A binder for the ribonuclease VapC of Candidatus Gottesmanbacteria faces a mixed surface, where oily side chains lie among acidic and basic ones. It has to cover the former without burying the latter unpartnered. All structures and outcomes here are computed, and no affinity has been measured.

Target sequence: MFVDTNIFVDFLRGRDDAVSFFESHQTAVKTSVIVELELIDGLKSKRDIAVLQKHLFGLFDITIIQINDEISAKAESIFKDYRHSHGISINDSLIAATAISIGEPLITHNKKHFSFIRGFQSVNPY

Starting binder, a 70-residue minibinder: MTPKEIKKLLLRHGYKKNPYADEDPYPVLLLAAAAFDRIEELEKAGAKLTEEEMEAISDEEIAKADAARQ

Folding the sequences together gives this model.
């Protein structure tokens, strides 16, 4: 599963919907380094980064996909195509580019943020 | 229980105890992490904990955080 920030936030809250979704899907979870940075951006101190790394990424064996030349070029193209017509953000362009590069749909609550992108699929899990 | 199962238990329990979790999720995570670390220490020392005992440890961490608030 390739998972967006808002799904991780709900899981970290312990919401029944999100915990049940992860319980019913036993496959390894993948995400973007951009998602990791967005989660870190929500923390109040540097000390809490280690907590996030140990208790989410390390404990659940989450694969963090880095940005490479291919992803960067795809994100540039997506942003140029959709920024002024649909208001896509830089971060969402990079997340979508990663999903396309690895050939996986993005699991997200915010299908509207991504549905206009050609060659890309997003799934609302609950 | 596996470490993943314990973590899921603590997150669910913390969410039920925090009426503001939808607005700020990080207290739920941080309290669940503190409780998990305490449970891990006790199990390493030989304890066998029930789910109720794990939830009680979570309640202790919540109470400590409430007492420390300004």
């Amino acid at each position: 599963m390739f998972v967006d920030t808002n799904i991780f936030v709900d899981f970290l809250r312990g919401r029944d919907d999100a915990v049940s979704f992860f319980e019913s899907h036993q496959t390894a979870v993948k995400t973007s380094v951009i998602v990791e940075l967005e989660l870190i951006d929500g923390l109040k101190s540097k000390r809490d980064i280690a907590v996030l790394q140990k208790h989410l990424f390390g404990l659940f064996d989450i694969t963090i996909i880095q940005i490479n030349d291919e992803i960067s070029a795809k994100a540039e193209s997506i942003f140029k195509d959709y920024r002024h017509s649909h208001g896509i953000s830089i971060n969402d362009s990079l997340i979508a580019a990663t999903a396309i590069s690895i050939g996986e749909p993005l699991i997200t609550h915010n299908k509207k943020h991504f549905s206009f992108i050609r060659g890309f699929q997003s799934v609302n899990p609950y | 229980m596996t470490p993943k199962e314990i973590k899921k238990l603590l997150l669910r329990h913390g969410y039920k105890k925090n009426p503001y979790a939808d607005e700020d999720p990080y207290p739920v995570l941080l309290l669940a992490a503190a409780a998990f670390d305490r449970i891990e220490e006790l199990e390493k020392a030989g304890a066998k904990l029930t789910e109720e005992e794990m939830e009680a440890i979570s309640d202790e961490e919540i109470a400590k955080a409430d007492a420390a608030r300004q």

Each design edits the incumbent, the best binder so far, and is compared with it. The starting binder has no reliable modelled placement on the target, so its residues have no assignable contacts.

What comes of L to H at position 11, in the binder's first helix?

Prediction: Affinity is lower. The more polar side chain leaves the placement unresolved, so contacts offer no explanation.

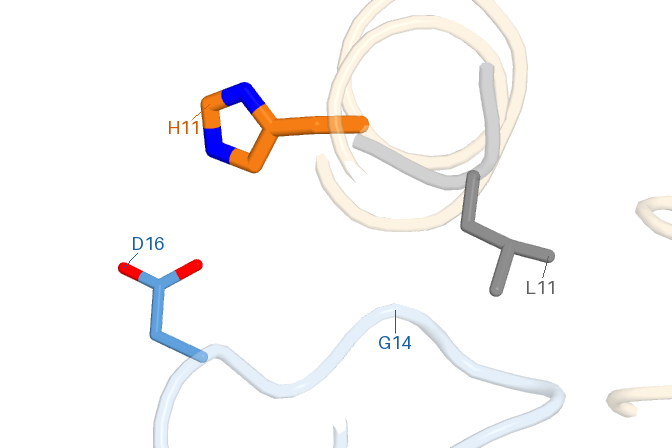
L to H at position 11 near target G14 and D16, with the old side chain gray, the new one orange and target residues blue. Each close-up shows one of several predicted models, with close polar atoms joined by dashes; the text counts only contacts that most of the models share.

How does F to A at position 36, in the second helix, fare?

Prediction: It underperforms in silico. An aromatic ring is gone, and the binder still has no settled position.

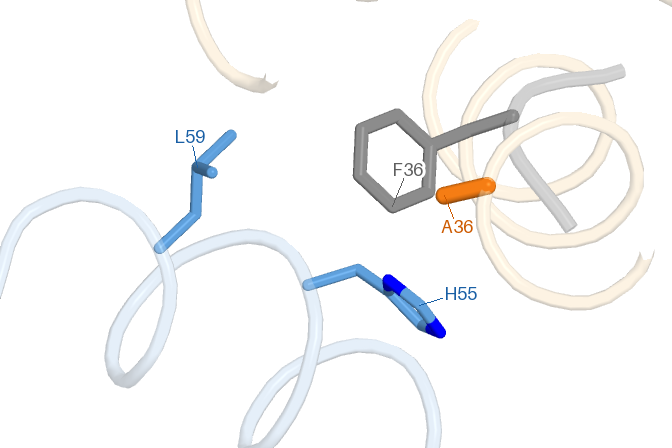
F to A at position 36, with target H55 and L59.

What about L to F at position 11 with R to F at position 12, both in the first helix?

Prediction: The pair is expected to reduce affinity. Two added rings yield no dependable interface, and their effects cannot be separated.

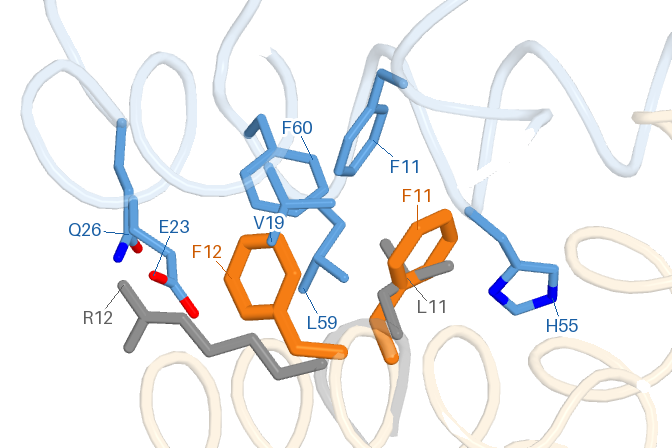
L to F at position 11 and R to F at position 12, with target residues including F11, V19, E23 and F60.

What does D to E at position 24, in a binder loop, do?

Prediction: Predicted affinity decreases. The acid is longer, but the docking remains too uncertain to suggest a cause.

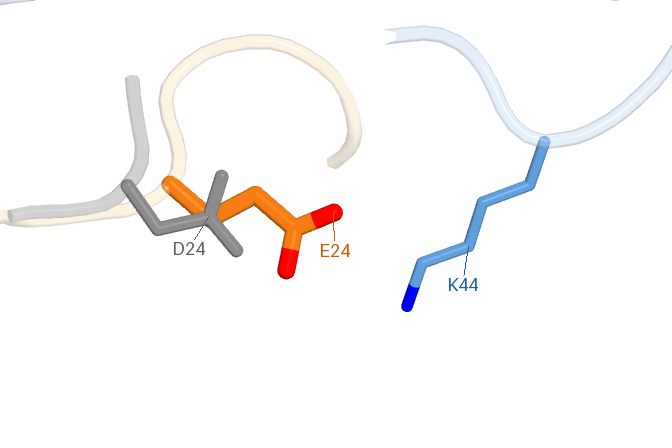
D to E at position 24, with target K44.

What follows from R to K at position 12 in the first helix and A to R at position 33 in the second?

Prediction: Together they are predicted to diminish binding. Positive charge is added, yet no trustworthy arrangement emerges.

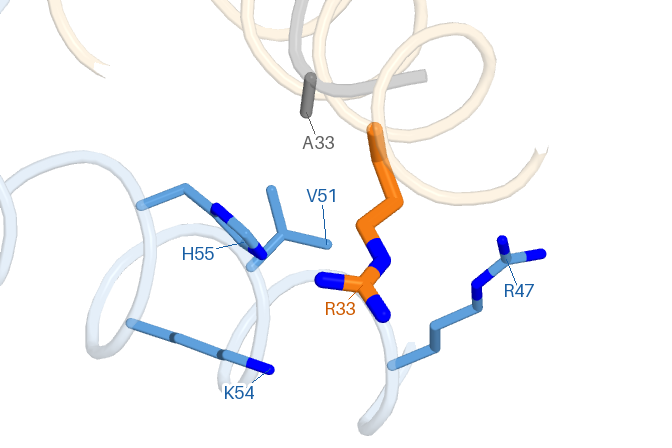
A to R at position 33, with target R47, V51, K54 and H55.

How about L to Y at position 29, in the second helix?

Prediction: This design underperforms in silico. The bulkier, hydroxyl-bearing side chain has no contacts firm enough to interpret.

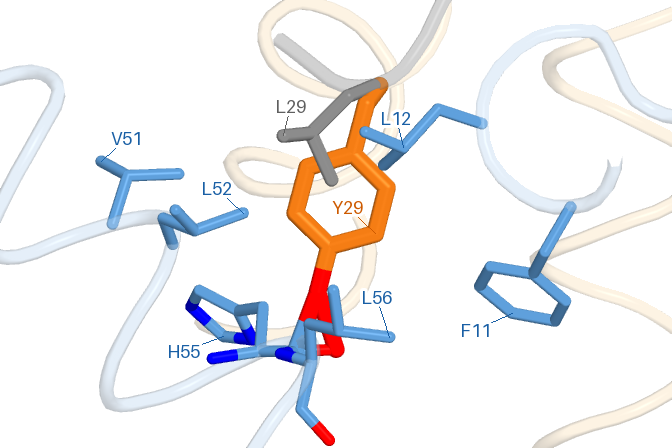
L to Y at position 29, with target residues including L12, V51, L52 and H55.

What happens with L to V at position 11 in the first helix and D to V at position 37 in the second?

Prediction: Predicted affinity is lower, again without a defined interface. Valine suits helices poorly, which may contribute. The starting binder remains the incumbent.

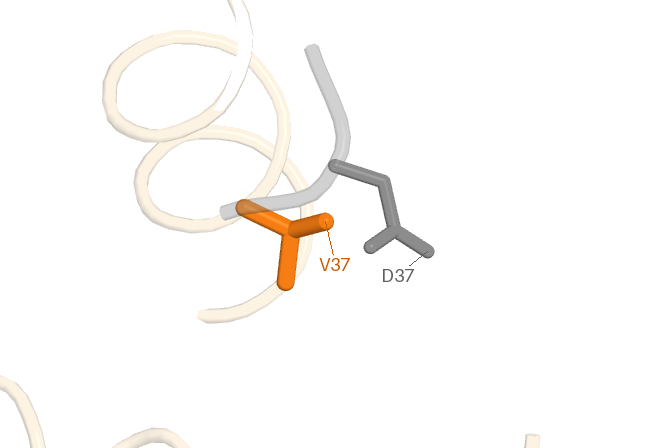
D to V at position 37, with no target residue near enough to draw.

What is the effect of K to M at position 7, in the first helix?

Prediction: It is predicted to boost binding greatly. The binder now has a defined placement, with its M7 against target H55, L59 and F60. Methionine is long and flexible like lysine but uncharged, so it probably covers this oily patch without the cost of burying a charge. This design becomes the incumbent.

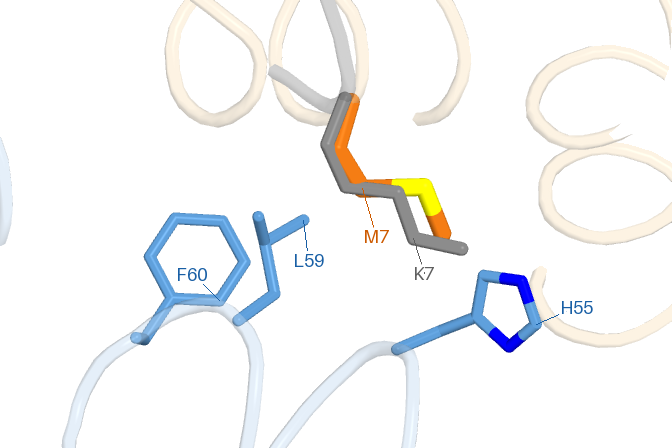
K to M at position 7, with target H55, L59 and F60.

Binder Y15, in the first helix, lies along target R13, G14 and R15, while binder D37 forms a salt bridge with target K54 and a hydrogen bond to H55. What of Y to N at position 15 with D to R at position 37?

Prediction: Predicted affinity decreases sharply. Binder N15 reaches only target G14, binder R37 sits near the like charge of target R47, and binder K8 loses target F11. Reduced packing and repulsion could both contribute.

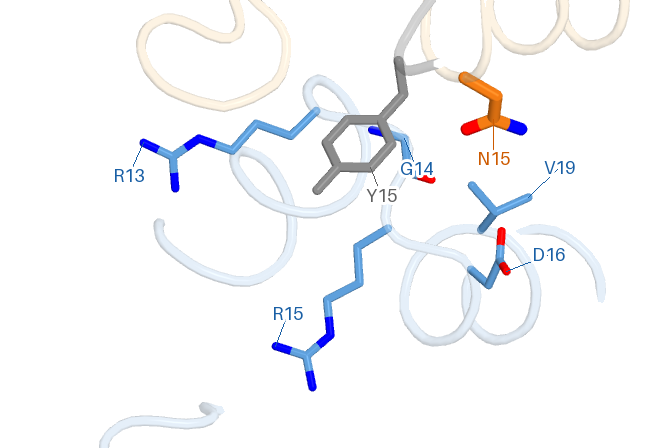
Y to N at position 15, with target R13, G14, R15, D16 and V19.

Binder K8, in the first helix, touches target F11, V19, E23 and F60 and forms a salt bridge with E23. Binder A32, in the second, has no stable contact. How do K to R at position 8 and A to S at position 32 fare?

Prediction: The pair outperforms in silico. Binder R8 keeps the same four neighbours without the salt bridge, and S32 gains no partner. The contacts do not explain the improvement, and neither edit can be credited alone. Both join M7 in the incumbent.

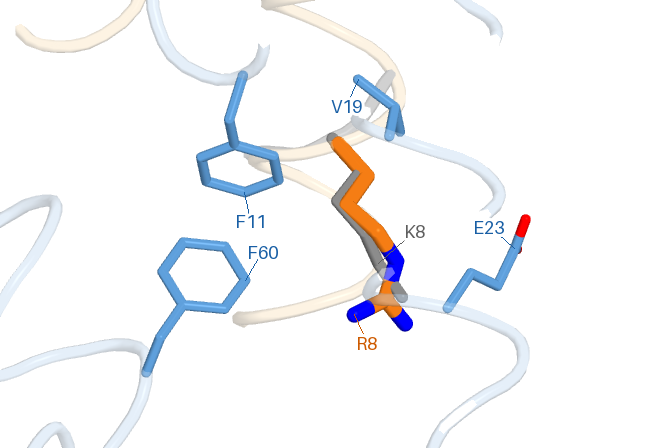
K to R at position 8, with target F11, V19, E23 and F60.

Binder D22, in a loop, holds target R13 through a salt bridge and a backbone hydrogen bond. What does D to E at position 22 bring?

Prediction: Predicted affinity is much lower. Binder E22 has no lasting contact, the binder shifts, and its R8 leaves target F11. The charge is unchanged, so the extra carbon likely upsets a precise geometry.

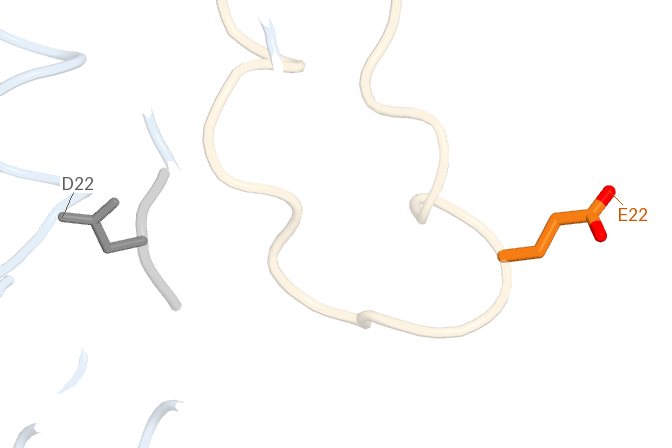
D to E at position 22, with no target residue near enough to draw.

Binder I6, in the first helix, has no regular partner, and binder L29 rests on target L12 and L52. What about I to V at position 6 with L to F at position 29?

Prediction: They are expected to reduce affinity substantially. The binder moves: its V6 meets target H55 and L59, its F29 keeps L12 but not L52, and its R8 loses F11. The ring may fit less well than leucine, though either edit could be responsible.

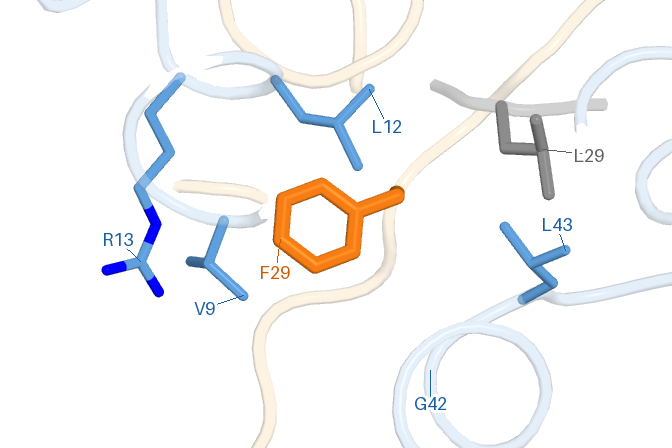
L to F at position 29, with target V9, L12, R13, G42 and L43.

Binder L30, in the second helix, touches target D48 and V51. What comes of L to M at position 30?

Prediction: Predicted affinity is essentially unchanged. Methionine meets the same two residues, suggesting that either similarly sized nonpolar side chain serves. The incumbent keeps leucine.

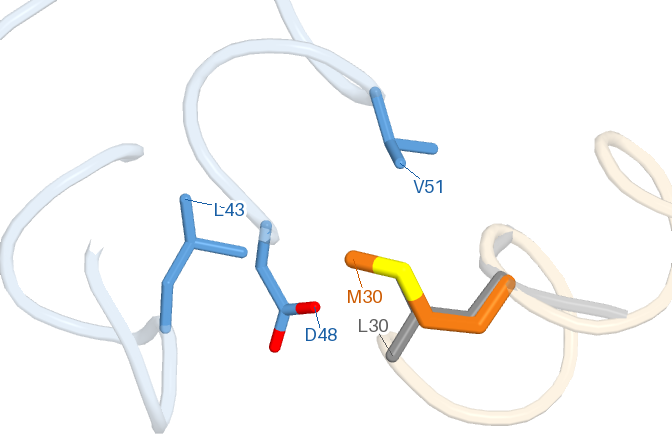
L to M at position 30, with target L43, D48 and V51.

Binder D37 pairs with target K54 and H55. What does D to Y at position 37 do?

Prediction: It is predicted to diminish binding. Tyrosine finds no consistent partner, and binder E40 also loses its salt bridge to target K54. Binder P25, Y26 and L29 make new contacts with target L12, apparently too little compensation. This basic patch seems to prefer an acid.

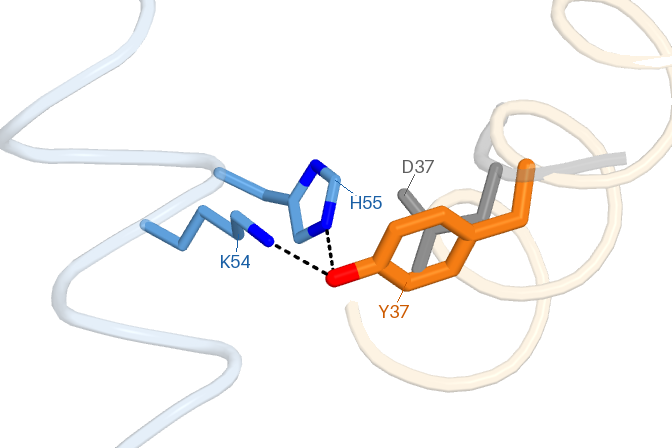
D to Y at position 37, with target K54 and H55.

Binder V28, in the second helix, leans on target R13. How does V to I at position 28 fare?

Prediction: It underperforms in silico. Isoleucine still touches target R13, so the contacts leave the decline unexplained.

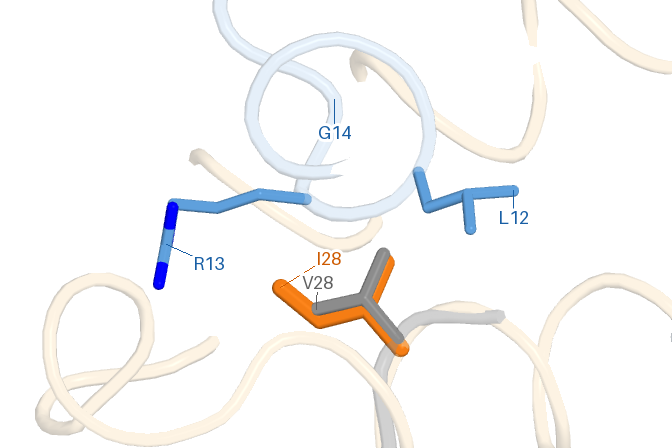
V to I at position 28, with target L12, R13 and G14.

Binder A47 lies in a loop, without a persistent target contact. What happens with A to V at position 47?

Prediction: Predicted affinity is far lower, and the binder's placement becomes uncertain. No direct contact accounts for this, but the branched side chain may disturb the binder's own fold.

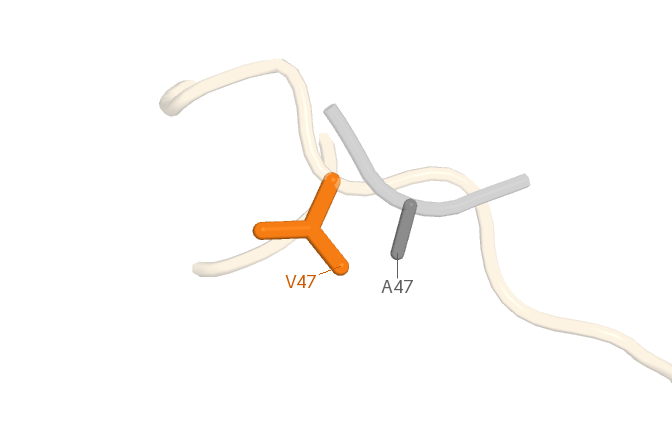
A to V at position 47, with no target residue near enough to draw.

The best design overall carries K to M at position 7, K to R at position 8 and A to S at position 32. It far outperforms the start in silico, with a confidently modelled interface.

Final sequence: MTPKEIMRLLLRHGYKKNPYADEDPYPVLLLSAAAFDRIEELEKAGAKLTEEEMEAISDEEIAKADAARQ

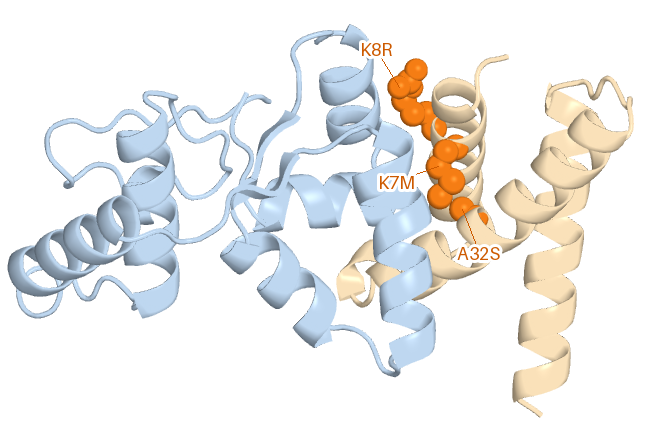
The final complex, target pale blue and binder pale orange, with side chains that differ from the start as orange spheres.

The predictions favor nonpolar cover for the target's oily residues, with matching charges around it. The clearest gain is binder M7 on target L59 and F60. In the final model, binder F36 also meets target L59, L11 covers F11 and L12, and L29 spans L12 and L52. Binder R8 lies across target F11, V19 and F60, while position 30 accepts leucine or methionine.

Among the polar contacts, the predictions favor short acids at binder positions 22 and 37, facing target R13 and K54 respectively. The model also pairs binder K4 with target D61, R12 with D16 and E23, and E40 with K54, and lays binder Y15 along target R13 to R15.

They disfavor lysine at binder position 7, a longer acid at 22, loss of the acid at 37, isoleucine at 28 and valine at 47. Both designs with an aromatic ring at 29 also underperform in silico, although one has no defined interface and the other carries a second edit.